Scientist: The target is the RQC P-site tRNA stabilizing factor from the Terrabacteria group: MRLDKFLKVSRIIKRRTIANQACDQGRVKINGRVAKAAAEVKAGDVLEIQFGDRVMRYQILQVVESPSKEQVSELYKVI

The starting binder is a nanobody: ELQLVESGGGLVQAGGSLTVSCAASGDLNSFFSMGWSRQAPGKERELVAEIFFVGALEYADTVKGRFTISRDNAKNTLYLQMNSLKPEDTAMYYCAADSKDRDFSDADHWGQGTQVTVSG

In silico complex, binder last:
């Protein structure tokens, strides 16, 4: 699944323009490497997102194409 | 816990300017977004301006071109510069911060508000 789509369906960054700007600014990493919005993600990947001086880390638990509202909390965990 | 304290409200004549401030007890750069909402008597609270962690800005159509949101990270302070004030801008102005991407009306943290009254 594309990184920008995963951010949207997981509701981590649901606004496409904000997610794309975050990637363009180098604020998003997959497994320690700066990633473009088009990068592929899979279960087991670690996402890092820099919110200014704060870095949030998410472990991807599963990738679901069209998750239900109830499934969204099961897609990742904050580490 | 994050605390938000607004200040700088007051009485101002129509056509005047005013800056309201929001002092935060925590790092302003650590939120998904911060911003200002306002509520006039008998009306619903409405978004005025929002700044996102990437630097993108959003404004209500009713304030575009007149209001400017900004932040000073060294002072942990959010600002709203209000120019060309109108009587309809009279409201309680609330600072808010949100750690997640959601409707700003549901933000995690809210200040107590500062009153802005535009006369004349």
């Amino acid at each position: 699944m594309r990184l920008d789509k995963f951010l949207k369906v997981s509701r981590i960054i649901k606004r496409r323009t904000i997610a794309n700007q975050a990637c363009d600014q180098g604020r998003v990493k997959i497994n320690g490497r700066v990633a473009k919005a088009a990068a592929e993600v899979k279960a087991g990947d670690v996402l890092e997102i820099q919110f200014g001086d704060r870095v949030m880390r998410y472990q991807i638990l599963q990738v679901v194409e069209s998750p239900s509202k109830e499934q969204v909390s099961e897609l990742y965990k904050v580490i | 816990e994050l605390q938000l304290v607004e200040s700088g409200g007051g009485l101002v004549q129509a056509g005047g300017s005013l800056t309201v401030s929001c002092a935060a007890s925590g790092d302003l750069n650590s939120f998904f977004s911060m911003g200002w909402s306002r509520q006039a008597p008998g009306k619903e609270r409405e978004l005025v301006a929002e700044i996102f962690f990437v630097g993108a800005l959003e404004y209500a159509d009713t304030v575009k071109g007149r209001f400017t949101i900004s932040r000073d990270n060294a002072k942990n302070t959010l600002y709203l510069q209000m120019n060309s004030l109108k009587p309809e801008d009279t409201a309680m102005y609330y600072c808010a911060a949100d750690s997640k991407d959601r409707d700003f009306s549901d933000a995690d943290h809210w200040g107590q508000g500062t009153q802005v009254t535009v006369s004349g």

How does it sit?

Colleague: The structures and the effects of each mutation all come from computation, not measurement. Numbering is sequential along each chain, without an antibody scheme.

In the binder's CDR2, F52 lies against target R15 and I18, and F53 against target A22, R27 and F51. Binder V54 rests along the target helix at I18, Q21, A22 and Q25, while binder E58 forms a salt bridge with target R15. In CDR1, F32 meets target I13, I18 and F51, and N29 and S30 make backbone hydrogen bonds to target G52 and R54, respectively. In CDR3, D101 engages target K14 and R15.

Scientist: For the first round, is D27I/F53E predicted to bind worse than the start?

Colleague: Yes, far worse, with no reliable pose. Binder D27 sits near the like-charged target D53, so removing its charge looks harmless. Putting glutamate where binder F53 meets nonpolar surface is the likelier problem, though the pair doesn't separate the effects.

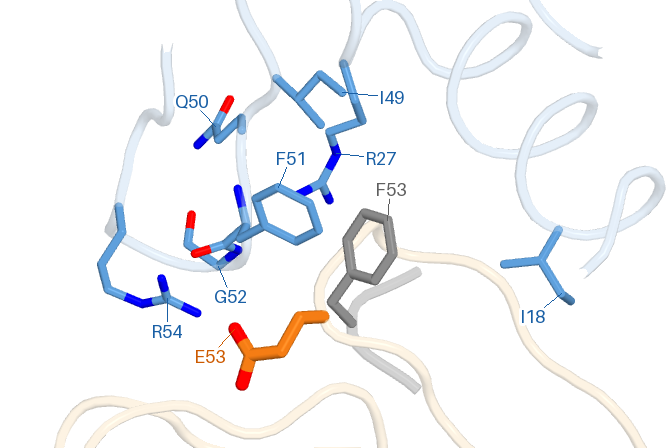
Binder F53E near target I18, R27 and F51, with the old side chain gray, the new one orange and target residues blue. Each close-up shows one of several predicted models, with close polar atoms joined by dashes; only those that persist from model to model count as bonds in the text.

Scientist: Would you expect F52S/F53M to improve, impair or maintain binding?

Colleague: Likely impair it, severely. No dependable pose emerges. Serine is probably too small to cover target R15 and I18, and flexible methionine may be a poor substitute for a flat ring against target F51.

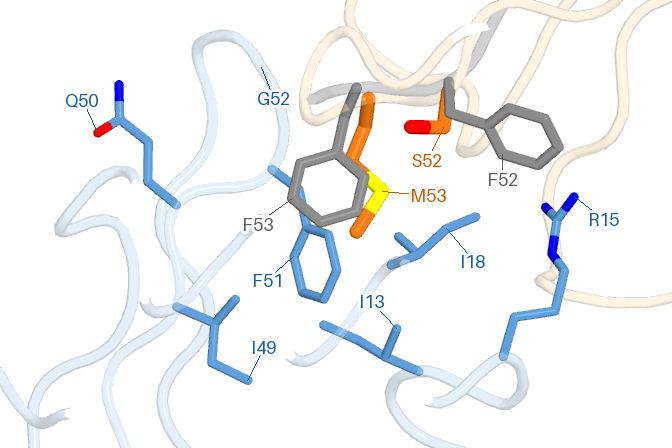
Binder F52S/F53M with target R15, I18 and F51.

Scientist: Does D101W help or hurt?

Colleague: It hurts in the prediction. The aspartate hydrogen-bonds with target K14 and pairs with the charge of target R15, whereas tryptophan only grazes target I12 and Y58. The binder shifts, and its S30 loses the backbone bond to target R54. A bulky ring seems ill suited to this polar spot.

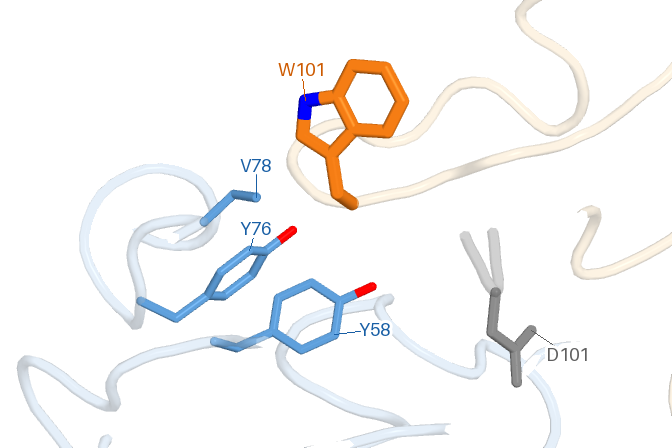
Binder D101W near target Y58, Y76 and V78, with the old binder laid onto the new pose.

Scientist: Is F53N alone expected to bind worse than the start?

Colleague: Yes, much worse, and the binder can't be placed with confidence. This isolates binder position 53. A small polar amide presumably can't replace the ring's packing against target A22, R27 and F51.

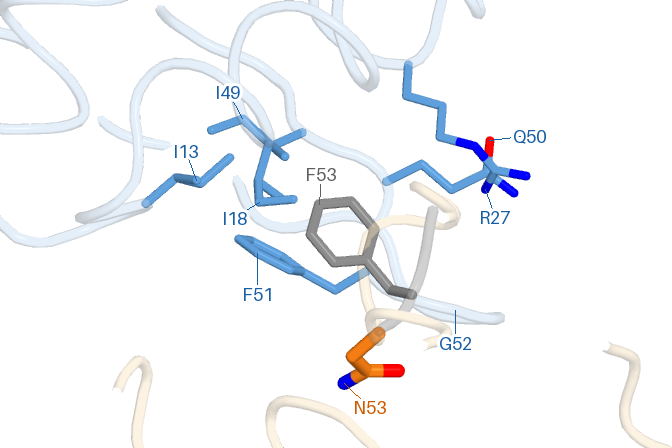
Binder F53N with target I18, R27 and F51.

Scientist: What's your estimate for F53Y/R102G?

Colleague: It likely impairs binding greatly, and the pose is uncertain. Tyrosine keeps the ring but adds a hydroxyl that may be hard to accommodate near target F51. Binder R102 only brushes target K14 and R15, although glycine there could loosen CDR3.

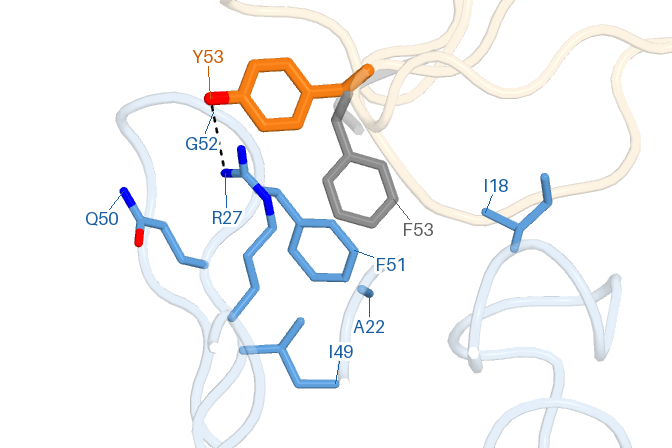
Binder F53Y with target A22, R27 and F51.

Scientist: Does D27R/F52D help or hurt?

Colleague: It's predicted to hurt badly, leaving no trustworthy pose. Arginine could in principle attract target D53. But aspartate at binder position 52 removes a ring from target R15 and I18, and its charge would suit the isoleucine poorly. Either mutation could contribute.

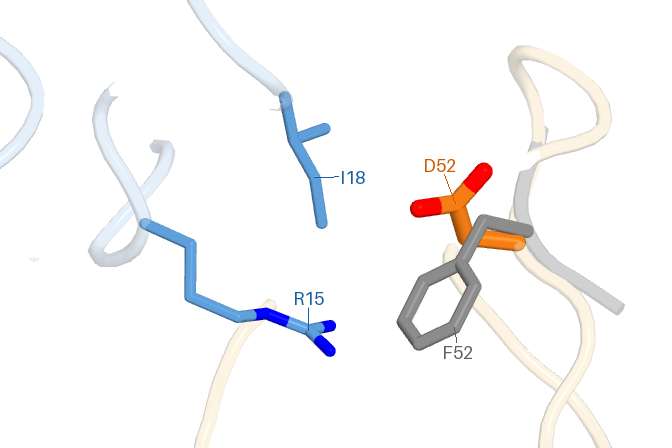
Binder F52D with target R15 and I18.

Scientist: Is V54W/R102Y worse than the start?

Colleague: Yes, predicted binding is far worse, with no settled placement. The binder's compact V54 fits along the helix and makes a backbone hydrogen bond to target Q25. Tryptophan may crowd that fit, but its effect can't be separated from that of the new tyrosine in CDR3.

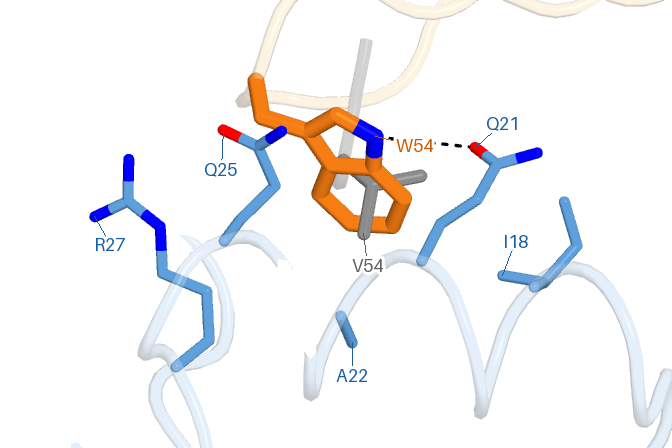
Binder V54W with target I18, Q21, A22 and Q25.

Scientist: Should F52Q improve, impair or maintain binding?

Colleague: Likely impair it, by a lot. Glutamine still rests against target I18 but loses the packing on target R15. A phenyl ring offers a broad face to both arginine and isoleucine, which a flexible amide apparently can't match.

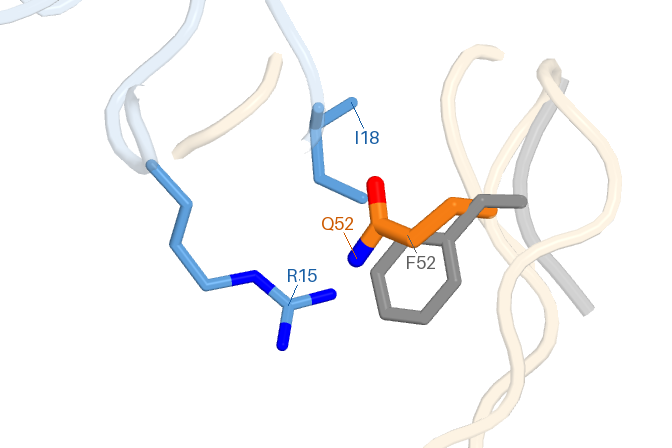
Binder F52Q with target R15 and I18.

Scientist: Does N29S/D101A help or hurt?

Colleague: It hurts computed binding. Binder position 29 trades its backbone bond with target G52 for a hydrogen bond to target D53. Alanine only skims the target loop from R11 to K14, giving up the aspartate's hydrogen bonds and salt bridge. Binder S30 also loses its bond to target R54. A new salt bridge from binder D103 to target K14 seemingly doesn't compensate.

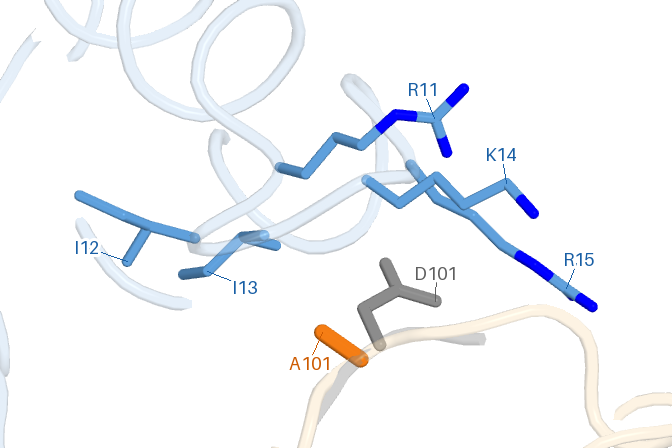
Binder D101A beside the target loop from R11 to R15.

Scientist: Is F53Y/R102A predicted to be worse than the start?

Colleague: Yes, far worse, with no credible pose. Alanine at binder position 102 avoids glycine's flexibility, yet the result is similar. That casts suspicion on the tyrosine, though both variants also remove binder R102.

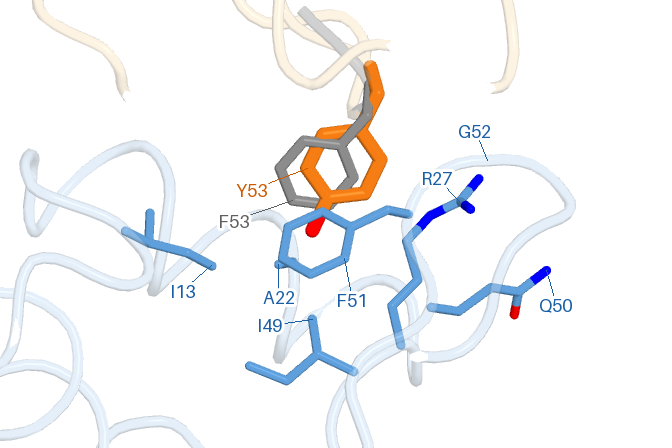
Binder F53Y with target I13, A22, R27 and F51.

Scientist: What do you expect from D103G?

Colleague: It likely improves binding, and becomes the current lead. Both aspartate and glycine make only glancing contact with target K14, while binder F53 gains a backbone hydrogen bond to target R27. Glycine may let CDR3 settle differently, but the local contacts don't explain the gain.

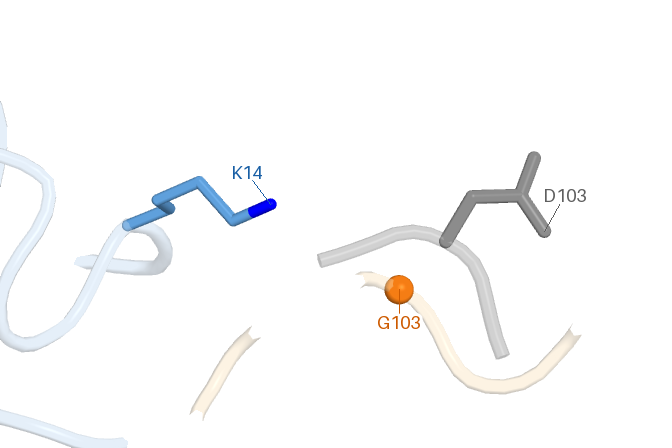
Binder D103G with target K14.

Scientist: With D103G carried forward, does D101V help or hurt?

Colleague: It hurts greatly in the prediction. In the current lead, binder D101 no longer forms the salt bridge with target R15, but still packs and hydrogen-bonds with target K14. With valine those contacts vanish and the pose moves, leaving it just within reach of target R54 and Y58. That suggests the hydrogen bonding matters even without the salt bridge.

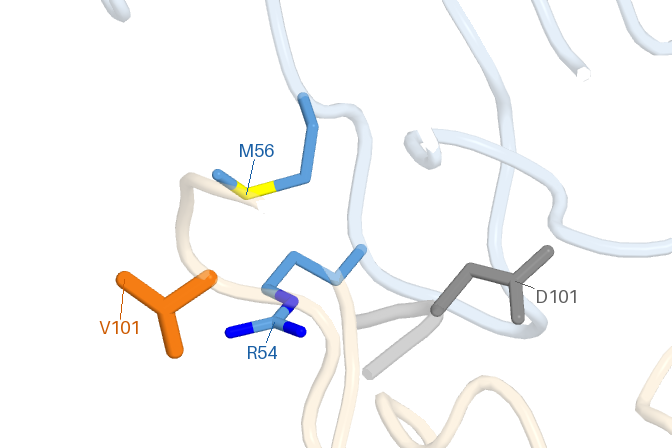
Binder D101V near target R54 and M56, with the old binder laid onto the new pose.

Scientist: Is F53H worse than the current lead?

Colleague: Yes, modelled binding is far worse, and no reliable pose remains. Histidine is aromatic, but smaller and more polar than phenylalanine. The patch at target A22, R27 and F51 seems to need a nonpolar ring.

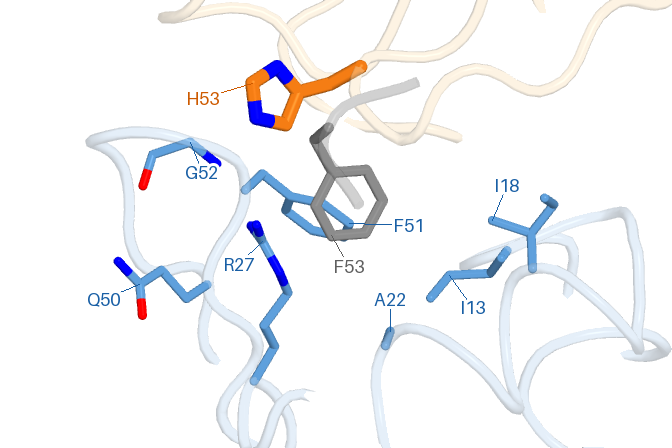
Binder F53H with target A22, R27 and F51.

Scientist: Would N29S/A56S improve, impair or maintain binding?

Colleague: Likely impair it. In the current lead, binder N29 bonds backbone to backbone with target D53. Serine moves that bond to target G52 and also hydrogen-bonds to target D53. In CDR2, A56 scarcely meets target I18 and Q21, whereas S56 bonds to that glutamine. However, binder F53 loses its backbone bond to target R27. New hydrogen bonds may bring little when their partners are already satisfied by water.

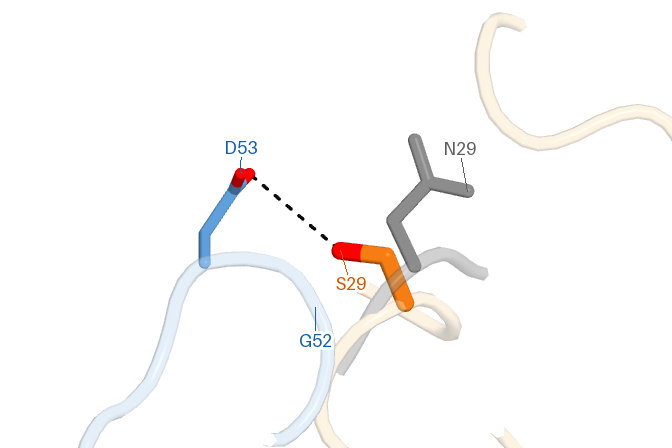
Binder N29S with target G52 and D53.

Scientist: Does S99L/K100H help or hurt?

Colleague: It's predicted to help, and both mutations join the current lead. In CDR3, leucine keeps serine's backbone bond to target R54 and adds packing against it, plausibly along the arginine's nonpolar stem. Binder K100 has no stable contact, and histidine only brushes target R54. Removing a positive charge near that arginine might also help, so neither mutation gets sole credit.

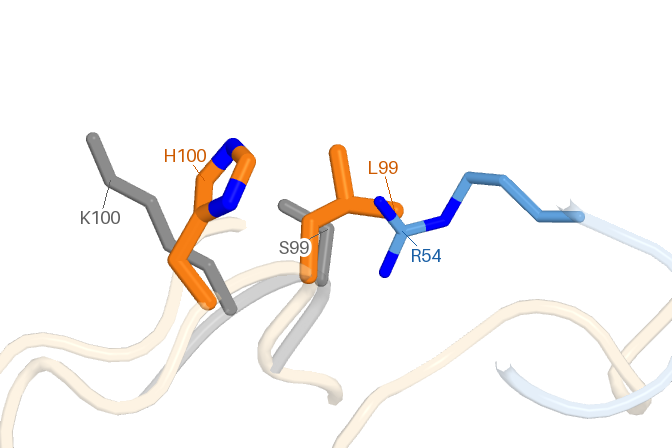
Binder S99L/K100H with target R54.

Scientist: Is L99E/D101A expected to bind worse than that lead?

Colleague: Yes, far worse. Glutamate keeps the backbone bond and packing with target R54, and adds a salt bridge to it. Alanine, though, loses the hold on target K14 and barely reaches that loop. Given the other rounds at binder position 101, alanine is the likelier cause, and glutamate's own effect stays unknown.

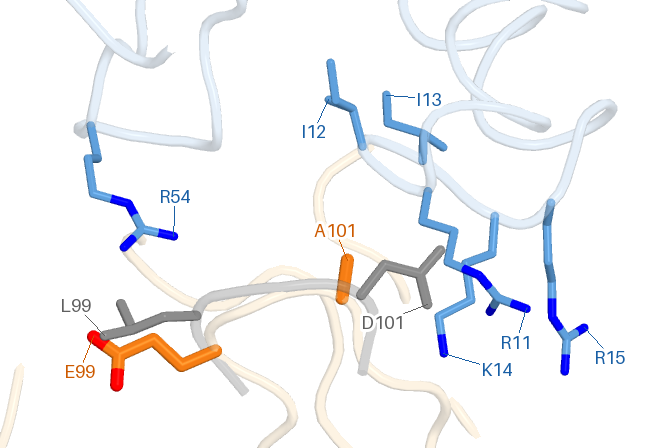
Binder L99E/D101A with target K14, R15 and R54.

Scientist: What's your estimate for L28I/S30W?

Colleague: It likely improves binding, so both are kept. In CDR1, tryptophan preserves serine's backbone bond and packing with target R54, and extends the packing to target D53. Binder position 28 has no lasting target contact before or after. The broader cover from tryptophan is a plausible explanation, although isoleucine could help shape the loop.

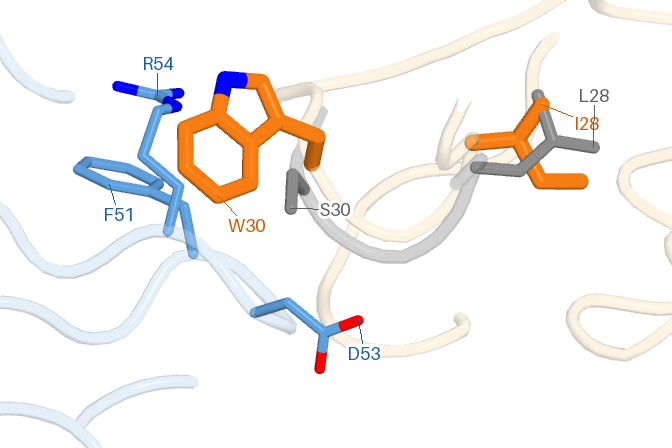
Binder L28I/S30W with target F51, D53 and R54.

Scientist: Which design ranks best overall?

Colleague: The one carrying L28I/S30W/S99L/K100H/D103G. It has a confidently modelled interface and is predicted to bind far better than the start: ELQLVESGGGLVQAGGSLTVSCAASGDINWFFSMGWSRQAPGKERELVAEIFFVGALEYADTVKGRFTISRDNAKNTLYLQMNSLKPEDTAMYYCAADLHDRGFSDADHWGQGTQVTVSG

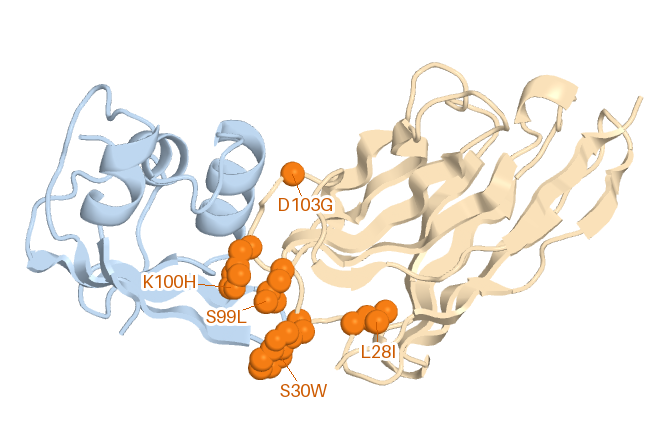
The final complex, with the target pale blue, the binder pale orange and side chains that differ from the start as orange spheres.

Scientist: So what does this target want from a binder?

Colleague: The predictions favor a nonpolar core, with binder F52 against target R15 and I18, and binder F53 against target A22, R27 and F51. Single mutations support keeping both phenylalanines. Binder F32 and the compact V54 complete that surface, and binder E58 pairs with target R15, though of these only V54 is varied, and never alone.

In CDR3, they favor aspartate at 101 for hydrogen bonding with target K14, and glycine over aspartate at 103. Around target D53 and R54, they favor larger side chains that add packing while preserving backbone bonds, as binder W30 and L99 do, each alongside a partner mutation.

They argue against polar replacements for the CDR2 rings, nonpolar replacements for binder D101, and probably bulk at binder position 54. An extra salt bridge or hydrogen bond isn't expected to pay off if it comes with the loss of those central contacts.